# Antibody side-chain swaps against a Paenibacillus phosphopantetheine-binding protein

The target was a phosphopantetheine-binding protein from Paenibacillus: MAVGVELEDLVQIVTSVLKTEEMPIDELHEDTDLRNYNLSSITAVELIVAVEERYDIIVPEDDLMIENVNTIHKLRQLISKYMTD

The starting antibody Fv, with heavy (H:) and light (L:) chains each numbered sequentially, was: VH: EVQLVESGGGLVQPGGSLRLSCAASGFTFSDYRMHWVRQAPGKGLEWVASIFPGLGRTSYADSVKGRFTISADTSKNTAYLQMNSLRAEDTAVYYCARLRRQSGSYWGQGTLVTVSS VL: DIQMTQSPSSLSASVGDRVTITCRASQSIRFYLAWYQQKPGKAPKLLIYSASSLESGVPSRFSGSRSGTDFTLTISSLQPEDFATYYCQQLYSNSFTFGQGTKVEIK

This is the structural model for those sequences.
Amino acid sequence: MAVGVELEDLVQIVTSVLKTEEMPIDELHEDTDLRNYNLSSITAVELIVAVEERYDIIVPEDDLMIENVNTIHKLRQLISKYMTD
Amino acid sequence: EVQLVESGGGLVQPGGSLRLSCAASGFTFSDYRMHWVRQAPGKGLEWVASIFPGLGRTSYADSVKGRFTISADTSKNTAYLQMNSLRAEDTAVYYCARLRRQSGSYWGQGTLVTVSS
Amino acid sequence: DIQMTQSPSSLSASVGDRVTITCRASQSIRFYLAWYQQKPGKAPKLLIYSASSLESGVPSRFSGSRSGTDFTLTISSLQPEDFATYYCQQLYSNSFTFGQGTKVEIK
């Protein structure tokens, strides 16, 4: 069964990891730069690990970079790249 | 608070079957991988099987593949281990666990399975 | 499957000693390694997650480190309640294998 990667689910993960639950929902869309909302080198790794567990994937070490996850769009692309049905 | 409660252990003859249950509470059951881990008397921990209930993805140790089936009922927040064709070497305490790469791994207290004539 | 080779299988130590236990993975598991403590008749208890992060409520005398595929659990000053068996586990692959365990005994 294929599992969709919905914006709402990614927003939940991002706000939980970055501790930004009180952030206005219309500020978190596909192209929002997450570095403006507490994404750092440390929290980028935490975000990727959370995504790996939620979507049951393994992200290779070469892709464990803040540049690959600094928007929700990029995060979805990363998930889709390693998601196996 | 996270709680995991195993049940269904007991004495069974070689070749017999037994079903273990793990009732989970305190977390979103479908979002976390659940595990069965066993420990034979005086021995170390041996991973047996896992299931990711939200995706229905399972994996098994080679020692149990083809004989054991892990399953989950998300409406009851319960994982199961169906054990068939039991052997003496399956005698162990069976733990249910929610094991994570991050903080928050939890274990049940275990249920004893004895396979003996 | 990823093999986890844990050493030593047992050791004897005194209260106050520094204790070091090692675990080697047969391939890269990145930092996806956990350390557990188990006392007789009890379920295992998480000590260290992600190779080096201390679980809440675990005393700071416990620490973990990683060098490549070699992982170390250190107890800086052994206490009476630390006599137990310790296990590592990899959580990188879907085989989730444990090390063989290290029993820490009173000298």
């Amino acid at each position: 069964m294929a599992v969709g990667v919905e914006l709402e689910d990614l927003v939940q993960i991002v706000t939980s990891v970055l501790k930004t639950e009180e952030m206005p929902i219309d500020e978190l869309h596909e192209d929002t730069d997450l570095r403006n909302y507490n994404l750092s080198s440390i929290t980028a790794v935490e975000l990727i690990v959370a995504v790996e567990e939620r979507y049951d994937i393994i992200v290779p070490e070469d892709d464990l970079m803040i540049e690959n996850v600094n928007t929700i769009h990029k995060l979805r692309q990363l998930i889709s790249k390693y998601m196996t049905d | 608070e996270v709680q995991l409660v195993e049940s269904g252990g007991g004495l069974v003859q070689p070749g017999g079957s037994l079903r273990l249950s793990c009732a989970a509470s305190g977390f979103t059951f479908s979002d976390y991988r659940m595990h069965w881990v066993r420990q034979a008397p005086g021995k170390g921990l041996e991973w047996v099987a896992s299931i990711f209930p939200g995706l229905g993805r399972t994996s098994y140790a080679d020692s149990v593949k083809g004989r054991f089936t892990i399953s989950a009922d998300t409406s009851k927040n319960t994982a199961y281990l169906q054990m068939n064709s039991l052997r003496a070497e399956d005698t162990a305490v069976y733990y249910c666990a929610r094991l994570r790469r991050q903080s928050g791994s939890y274990w049940g207290q275990g249920t004893l399975v004895t396979v003996s004539s | 499957d990823i093999q986890m080779t844990q050493s030593p299988s047992s050791l004897s130590a005194s209260v106050g000693d520094r204790v070091t236990i090692t675990c080697r993975a047969s391939q890269s598991i990145r930092f996806y390694l956990a350390w557990y403590q188990q006392k007789p008749g009890k379920a295992p208890k998480l000590l260290i997650y992600s190779a080096s992060s201390l679980e809440s409520g675990v005393p700071s005398r416990f620490s973990g480190s990683r060098s490549g595929t070699d992982f170390t659990l250190t107890i800086s000053s052994l206490q009476p309640e630390d006599f137990a068996t310790y296990y590592c586990q990899q959580l990188y692959s879907n085989s989730f294998t444990f090390g063989q365990g290290t029993k820490v005994e009173i000298k």

Every structure and binding change here was predicted by computer, and none was measured.

## L:p.Tyr32Met

We began in CDR-L1, where L:Tyr32 lay against the target's Val49 and Glu52 and hydrogen-bonded to the latter. (Residues without a prefix belong to the target.) For this binder, the swap to methionine was predicted to be about binding-neutral, so the starting design remained our reference, the best so far.

Methionine touched Ile58 instead, while H:Arg101 traded its salt bridge with Glu52 for a hydrogen bond to the Ile57 backbone. Gains and losses may have cancelled.

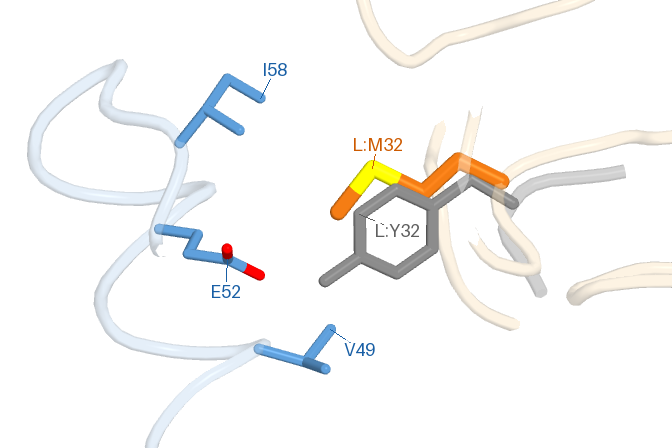
L:p.Tyr32Met beside Val49, Glu52 and Ile58, with the old side chain gray, the new one orange and target residues blue. The close-ups each come from a single predicted structure, whose polar contacts are dashed; the discussion ignores those that don't recur across predictions.

## L:p.Phe96Tyr

In CDR-L3, L:Phe96 had no lasting contact with the target. With tyrosine there, the predicted grip neither tightened nor loosened appreciably, and the reference stood. L:Arg30 picked up Leu64, but the tyrosine itself stayed clear of the target, so its hydroxyl presumably had little to offer.

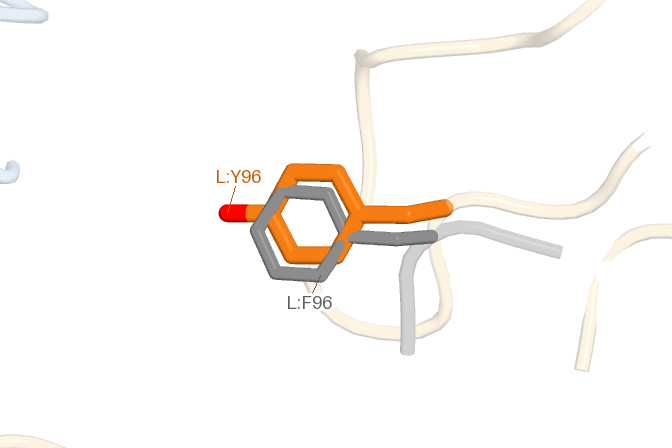
L:p.Phe96Tyr, with no target residue near enough to draw.

## H:p.Asp31Trp

Over in CDR-H1, H:Asp31 formed a salt bridge with Arg54. Following the swap to tryptophan, the modelled complex was more stable, and this variant became the reference.

What replaced the charge pair? The indole spread across Asp9, Gln12, Ile13 and Arg54, all on helices. Covering that broad patch was probably worth more than one exposed salt bridge, which must compete with water.

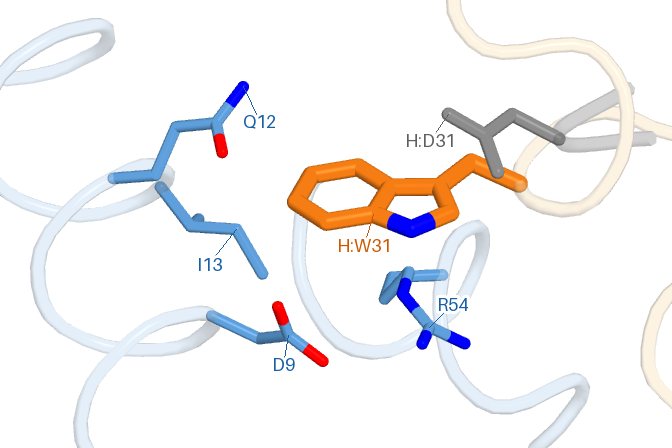
H:p.Asp31Trp beside Asp9, Gln12, Ile13 and Arg54.

## L:p.Arg30Gly

L:Arg30, in CDR-L1, paired with Glu52 and hydrogen-bonded to the Val59 backbone. Swapping it for glycine left the predicted hold looser than the reference's, so arginine stayed.

Glycine only grazed Glu61. Other residues found new partners, including L:Arg66 with Glu61, but apparently could not replace a long cation serving both an acid and a backbone carbonyl.

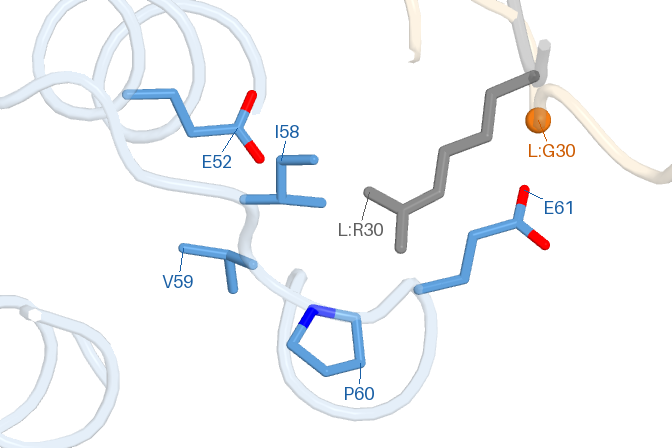
L:p.Arg30Gly beside Glu52, Ile58, Val59, Pro60 and Glu61.

## H:p.Arg101Phe

In CDR-H3, H:Arg101 rested on Val49 and Glu53, formed a salt bridge with Glu52, and hydrogen-bonded to Glu53 through its own backbone. Phenylalanine was predicted to hinder binding and was not kept.

The ring preserved the backbone bond and lay against Val49, Glu52, Glu53 and Ile58, but the salt bridge was gone, as was the bond from H:Gln102 to the Glu46 backbone. Extra packing seemed a poor substitute for positive charge among these glutamates.

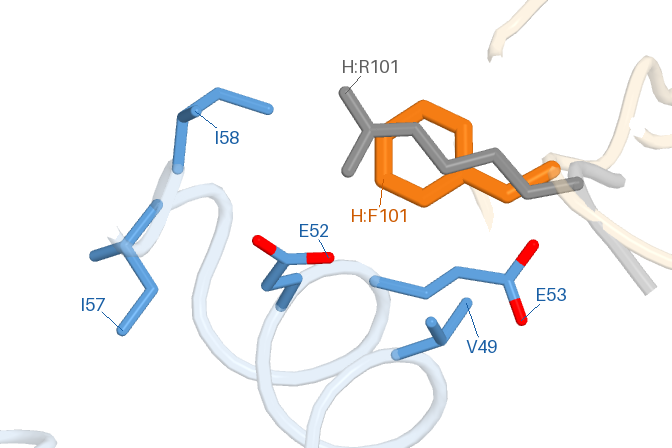
H:p.Arg101Phe beside Val49, Glu52, Glu53, Ile57 and Ile58.

## H:p.Arg101Tyr

The same arginine, with its links to Val49, Glu52 and Glu53, was next swapped for tyrosine. This variant's modelled grip loosened, and the reference was unchanged. Tyrosine touched all three residues and retained the backbone bond, but its neutral hydroxyl could not form a salt bridge, which again suggested that charge mattered.

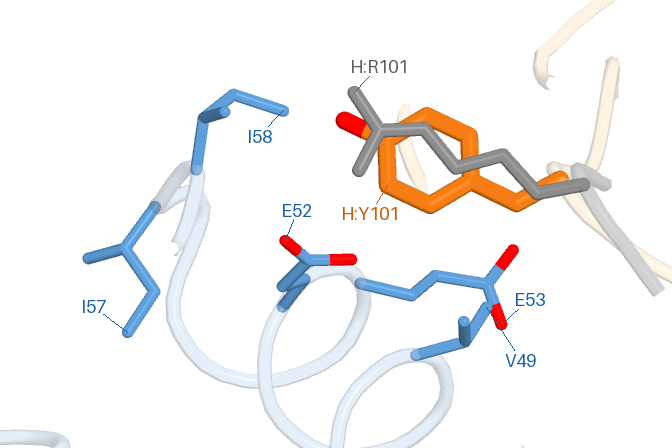
H:p.Arg101Tyr beside Val49, Glu52, Glu53, Ile57 and Ile58.

## H:p.Trp31Asp and L:p.Asn94Arg

Here H:Trp31, which covered Asp9, Gln12, Ile13 and Arg54, returned to aspartate, while L:Asn94, a CDR-L3 residue with no steady partner, became arginine. Following these swaps, the predicted complex was less stable, and neither was retained.

Aspartate recovered its salt bridge with Arg54, and the arginine engaged both the charge and the backbone of Asp56. Meanwhile H:Arg57 and H:Gln102 lost hydrogen bonds. Given the earlier single swap at H:31, losing the indole was the likely cost; the new arginine's own effect remained unknown.

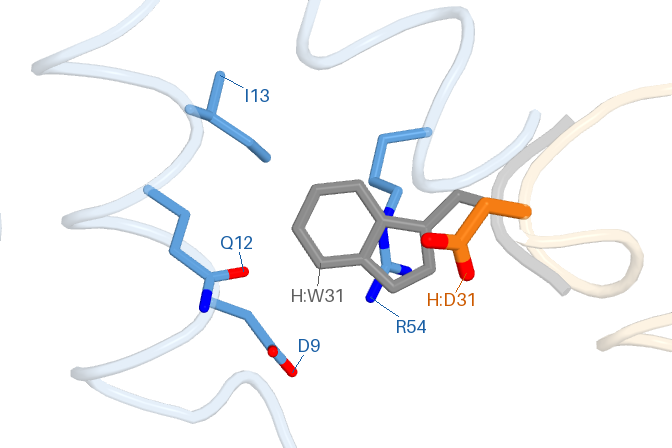
H:p.Trp31Asp beside Asp9, Gln12, Ile13 and Arg54.

## H:p.Gly54Tyr and H:p.Arg100Met

H:Gly54 in CDR-H2 just brushed Val3, and H:Arg100 in CDR-H3 formed a salt bridge with Glu53. Swapping them for tyrosine and methionine, respectively, left the predicted hold much as it was, so we kept the reference.

Tyrosine settled against Asp9, Arg54 and Tyr55, hydrogen-bonding to Asp9 and Tyr55. But H:Trp31 lost Asp9 and Ile13, and methionine scarcely reached Glu53. The two rings may have competed for one patch, although the paired swaps could not be judged separately.

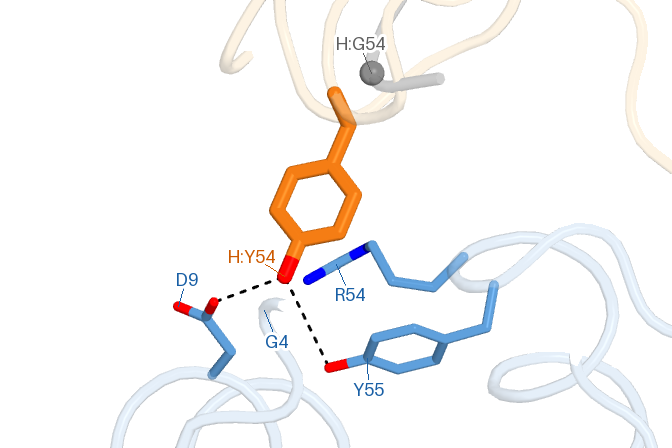
H:p.Gly54Tyr beside Gly4, Asp9, Arg54 and Tyr55.

## H:p.Leu55Met and L:p.Tyr32Ser

H:Leu55, in CDR-H2, leaned on Val3, while L:Tyr32 touched Val49 and hydrogen-bonded to Glu52. Methionine at the first site and serine at the second were together predicted to hinder binding, and both were dropped.

Methionine kept Val3 and added Tyr55, whereas serine made no stable contact. Since L:32 had tolerated methionine, it may need enough bulk to reach the target, but this pair did not isolate the cause.

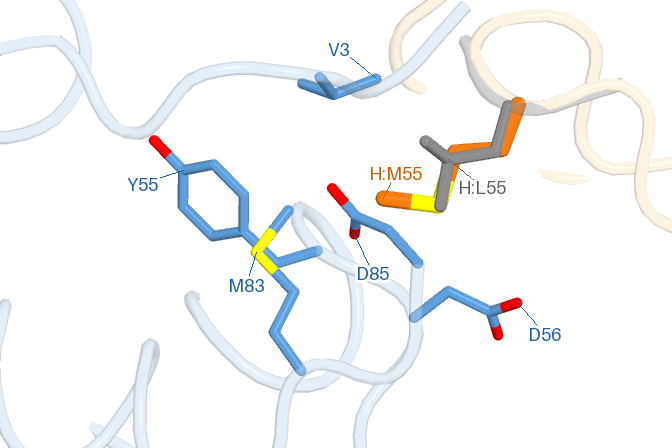
H:p.Leu55Met beside Val3, Tyr55, Asp56, Met83 and Asp85.

## H:p.Leu55Ala

Next H:Leu55, with its Val3 contact, was trimmed to alanine. The variant's predicted grip tightened, making it the new reference.

Alanine hardly touched Met1 and Val3, and H:Arg57 lost a hydrogen bond to the Asp56 backbone, yet H:Phe52 now packed against Tyr55. A smaller residue perhaps let the loop settle differently, though the contacts alone did not clearly explain the gain.

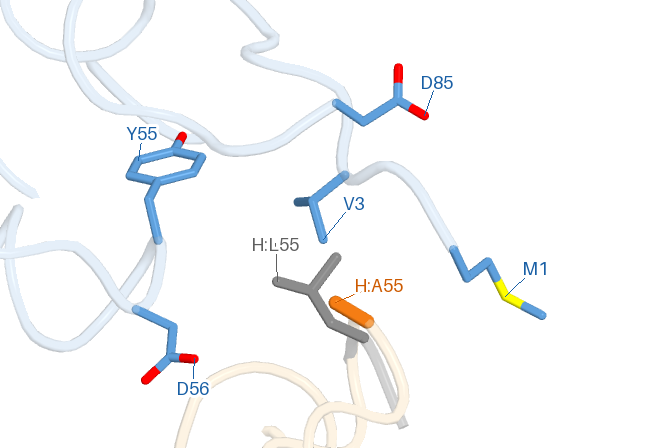
H:p.Leu55Ala beside Met1, Val3, Tyr55, Asp56 and Asp85.

## H:p.Arg57Lys

Further along CDR-H2, H:Arg57 both lay against Asp56 and formed a salt bridge with it. Following the swap to lysine, the modelled complex was far less stable, so arginine remained.

Notice that the salt bridge survived. What vanished was the packing against Asp56, along with the contact between H:Phe52 and Tyr55. The site seemed to need arginine's flat guanidinium group as well as its charge.

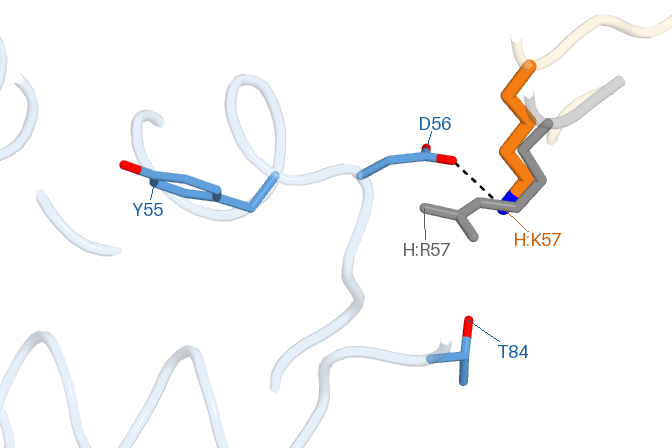
H:p.Arg57Lys beside Tyr55, Asp56 and Thr84.

## H:p.Trp31Phe and H:p.Arg33Asn

Both swaps fell in CDR-H1: H:Trp31, on the patch from Asp9 to Arg54, became phenylalanine, and H:Arg33, salt-bridged to Asp56, became asparagine. They left the predicted hold far looser than the reference's and were discarded.

The variant could not be placed reliably on the target, so we had no new contacts to read. A smaller ring, a missing charge, or both could have been responsible.

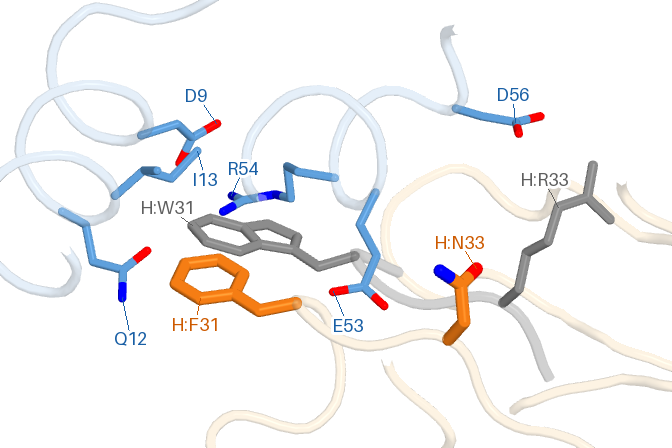
H:p.Trp31Phe and H:p.Arg33Asn with Asp9, Gln12, Ile13, Glu53, Arg54 and Asp56.

## H:p.Trp31Tyr

This time H:Trp31 alone changed, putting tyrosine where the indole had spanned Asp9, Gln12, Ile13 and Arg54. The swap was predicted to hinder binding, and tryptophan stayed.

Tyrosine held only Arg54, and H:Phe52 slipped off Tyr55. Being aromatic was apparently not enough; the patch seemed to call for the breadth of fused rings.

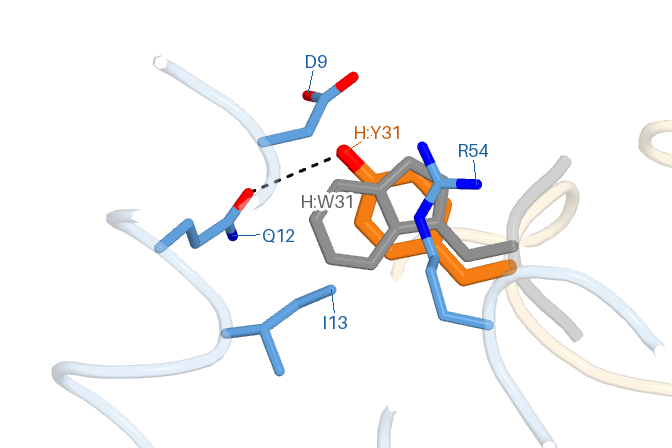
H:p.Trp31Tyr beside Asp9, Gln12, Ile13 and Arg54.

## H:p.Arg101Ala

We returned to H:Arg101, which touched Val49, paired with Glu52 and made a backbone bond to Glu53. With alanine, the predicted grip loosened sharply, and the reference stood.

No trustworthy bound arrangement emerged. Alanine removed both charge and reach, which might explain why it fared worse than the aromatic replacements.

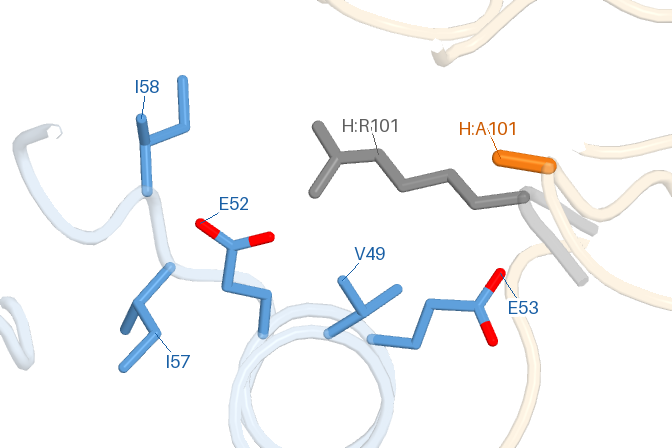
H:p.Arg101Ala, laid onto the reference pose, beside Val49, Glu52, Glu53, Ile57 and Ile58.

## H:p.Arg100Lys and L:p.Phe31Trp

H:Arg100 rested on Glu53 and formed a salt bridge with it, while L:Phe31, in CDR-L1, covered Val45 and Val49. Following their swaps to lysine and tryptophan, respectively, the computed complex was more stable, and both entered the reference.

Lysine still touched Glu53, though without the bridge. Tryptophan kept Val45 and exchanged Val49 for Leu64. A larger ring plausibly suited that hydrophobic surface, but neither swap was tried alone, so the credit belonged to the pair.

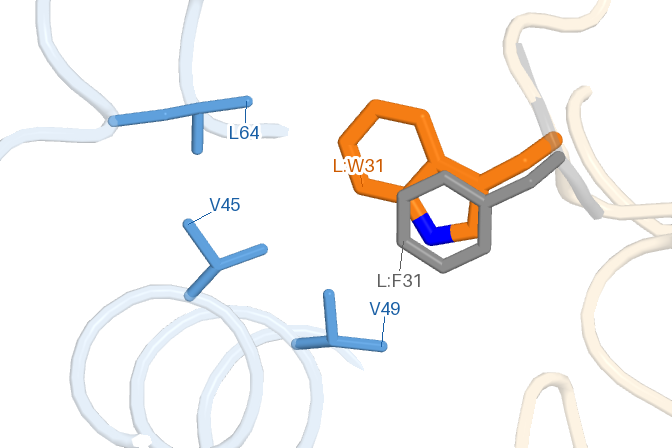
L:p.Phe31Trp beside Val45, Val49 and Leu64.

## H:p.Arg101Val

H:Arg101, still engaging Val49, Glu52 and Glu53, was now swapped for valine. This left the predicted hold far looser than the reference's, and arginine was retained.

Valine kept the Val49 and Glu53 contacts, including the backbone bond, but lost Glu52. Both short replacements had now cost more than the rings, suggesting that reach mattered alongside charge.

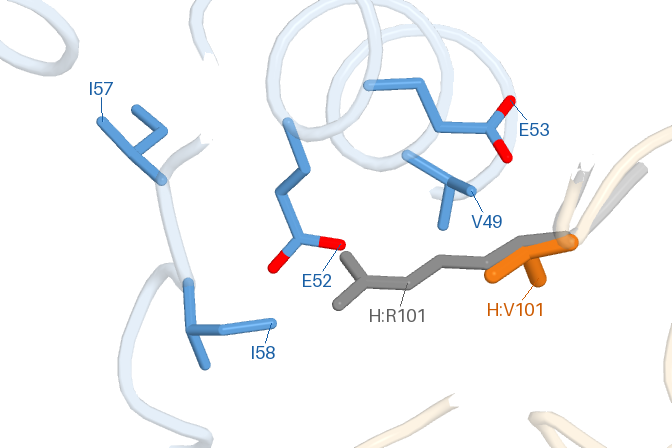
H:p.Arg101Val beside Val49, Glu52, Glu53, Ile57 and Ile58.

## L:p.Phe96Tyr in the updated reference

L:Phe96 still lacked a steady target partner when it was again swapped for tyrosine. For this binder, the change was predicted to be essentially binding-neutral and was not adopted. L:Trp31 lost Leu64, but tyrosine again stayed off the target, probably explaining the indifference.

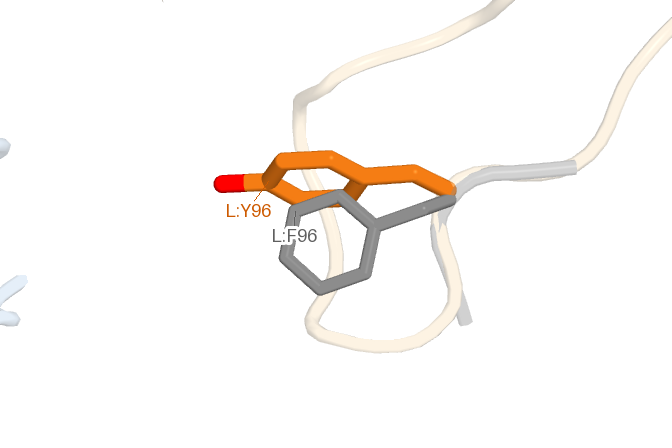
L:p.Phe96Tyr, with no target residue within drawing range.

## H:p.Trp31Ile and H:p.Gly54Lys

H:Trp31, covering Asp9, Gln12, Ile13 and Arg54, became isoleucine, while H:Gly54, which grazed Met1 and Val3, became lysine. The variant's modelled grip loosened greatly, and the reference stood.

Isoleucine retained only Arg54, and lysine brought its positive charge close to that same arginine. H:Phe52 also lost Tyr55, and L:Trp31 lost Leu64. Reduced coverage and charge repulsion could both have contributed.

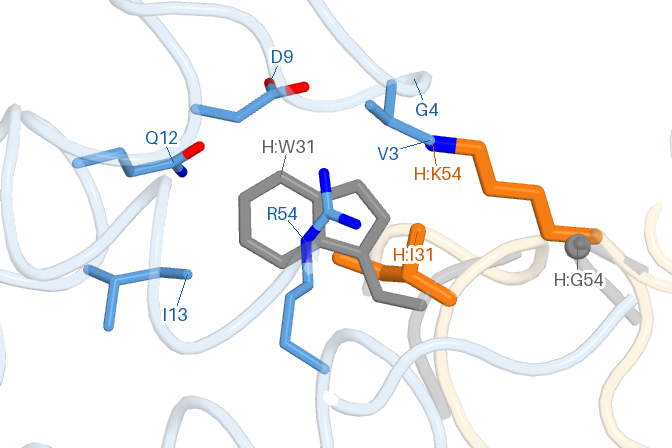
H:p.Trp31Ile and H:p.Gly54Lys beside Val3, Gly4, Asp9, Gln12, Ile13 and Arg54.

## The resulting design

The best design carried H:p.Asp31Trp, H:p.Leu55Ala, H:p.Arg100Lys and L:p.Phe31Trp. It was predicted to bind far better than the start, with a confidently modelled interface.

Its sequence was: VH: EVQLVESGGGLVQPGGSLRLSCAASGFTFSWYRMHWVRQAPGKGLEWVASIFPGAGRTSYADSVKGRFTISADTSKNTAYLQMNSLRAEDTAVYYCARLKRQSGSYWGQGTLVTVSS VL: DIQMTQSPSSLSASVGDRVTITCRASQSIRWYLAWYQQKPGKAPKLLIYSASSLESGVPSRFSGSRSGTDFTLTISSLQPEDFATYYCQQLYSNSFTFGQGTKVEIK

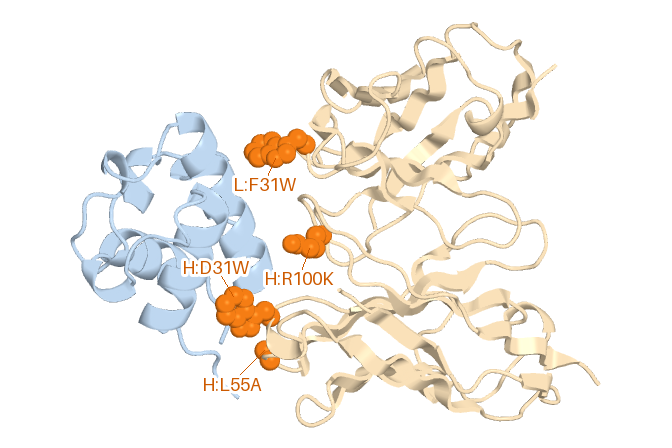
The whole final complex, with the target pale blue, the binder pale orange and the changed side chains as orange spheres.

## What this target wanted

The predictions favored arginines facing the target's acids: H:Arg101 and L:Arg30 at Glu52, and H:Arg57 at Asp56, where it also reached Thr84 and Asp85 in the final model. H:Arg33 paired with Asp56 too, though it was never changed alone.

They also favored tryptophan at H:31, spanning Asp9, Gln12, Ile13 and Arg54, and a small residue at H:55, with H:Phe52 lying across Arg54, Tyr55 and Asp56. Tryptophan at L:31, over Val45 and Leu64, and lysine at H:100, against Glu53, were supported only together. L:32 accepted tyrosine or methionine, and L:96 either ring tried.

The predictions argued against shrinking H:31, removing the L:30 side chain, using lysine at H:57, or putting neutral residues, especially short ones, at H:101. More tentatively, they warned against serine at L:32 and a positive charge at H:54, beside the target's Arg54.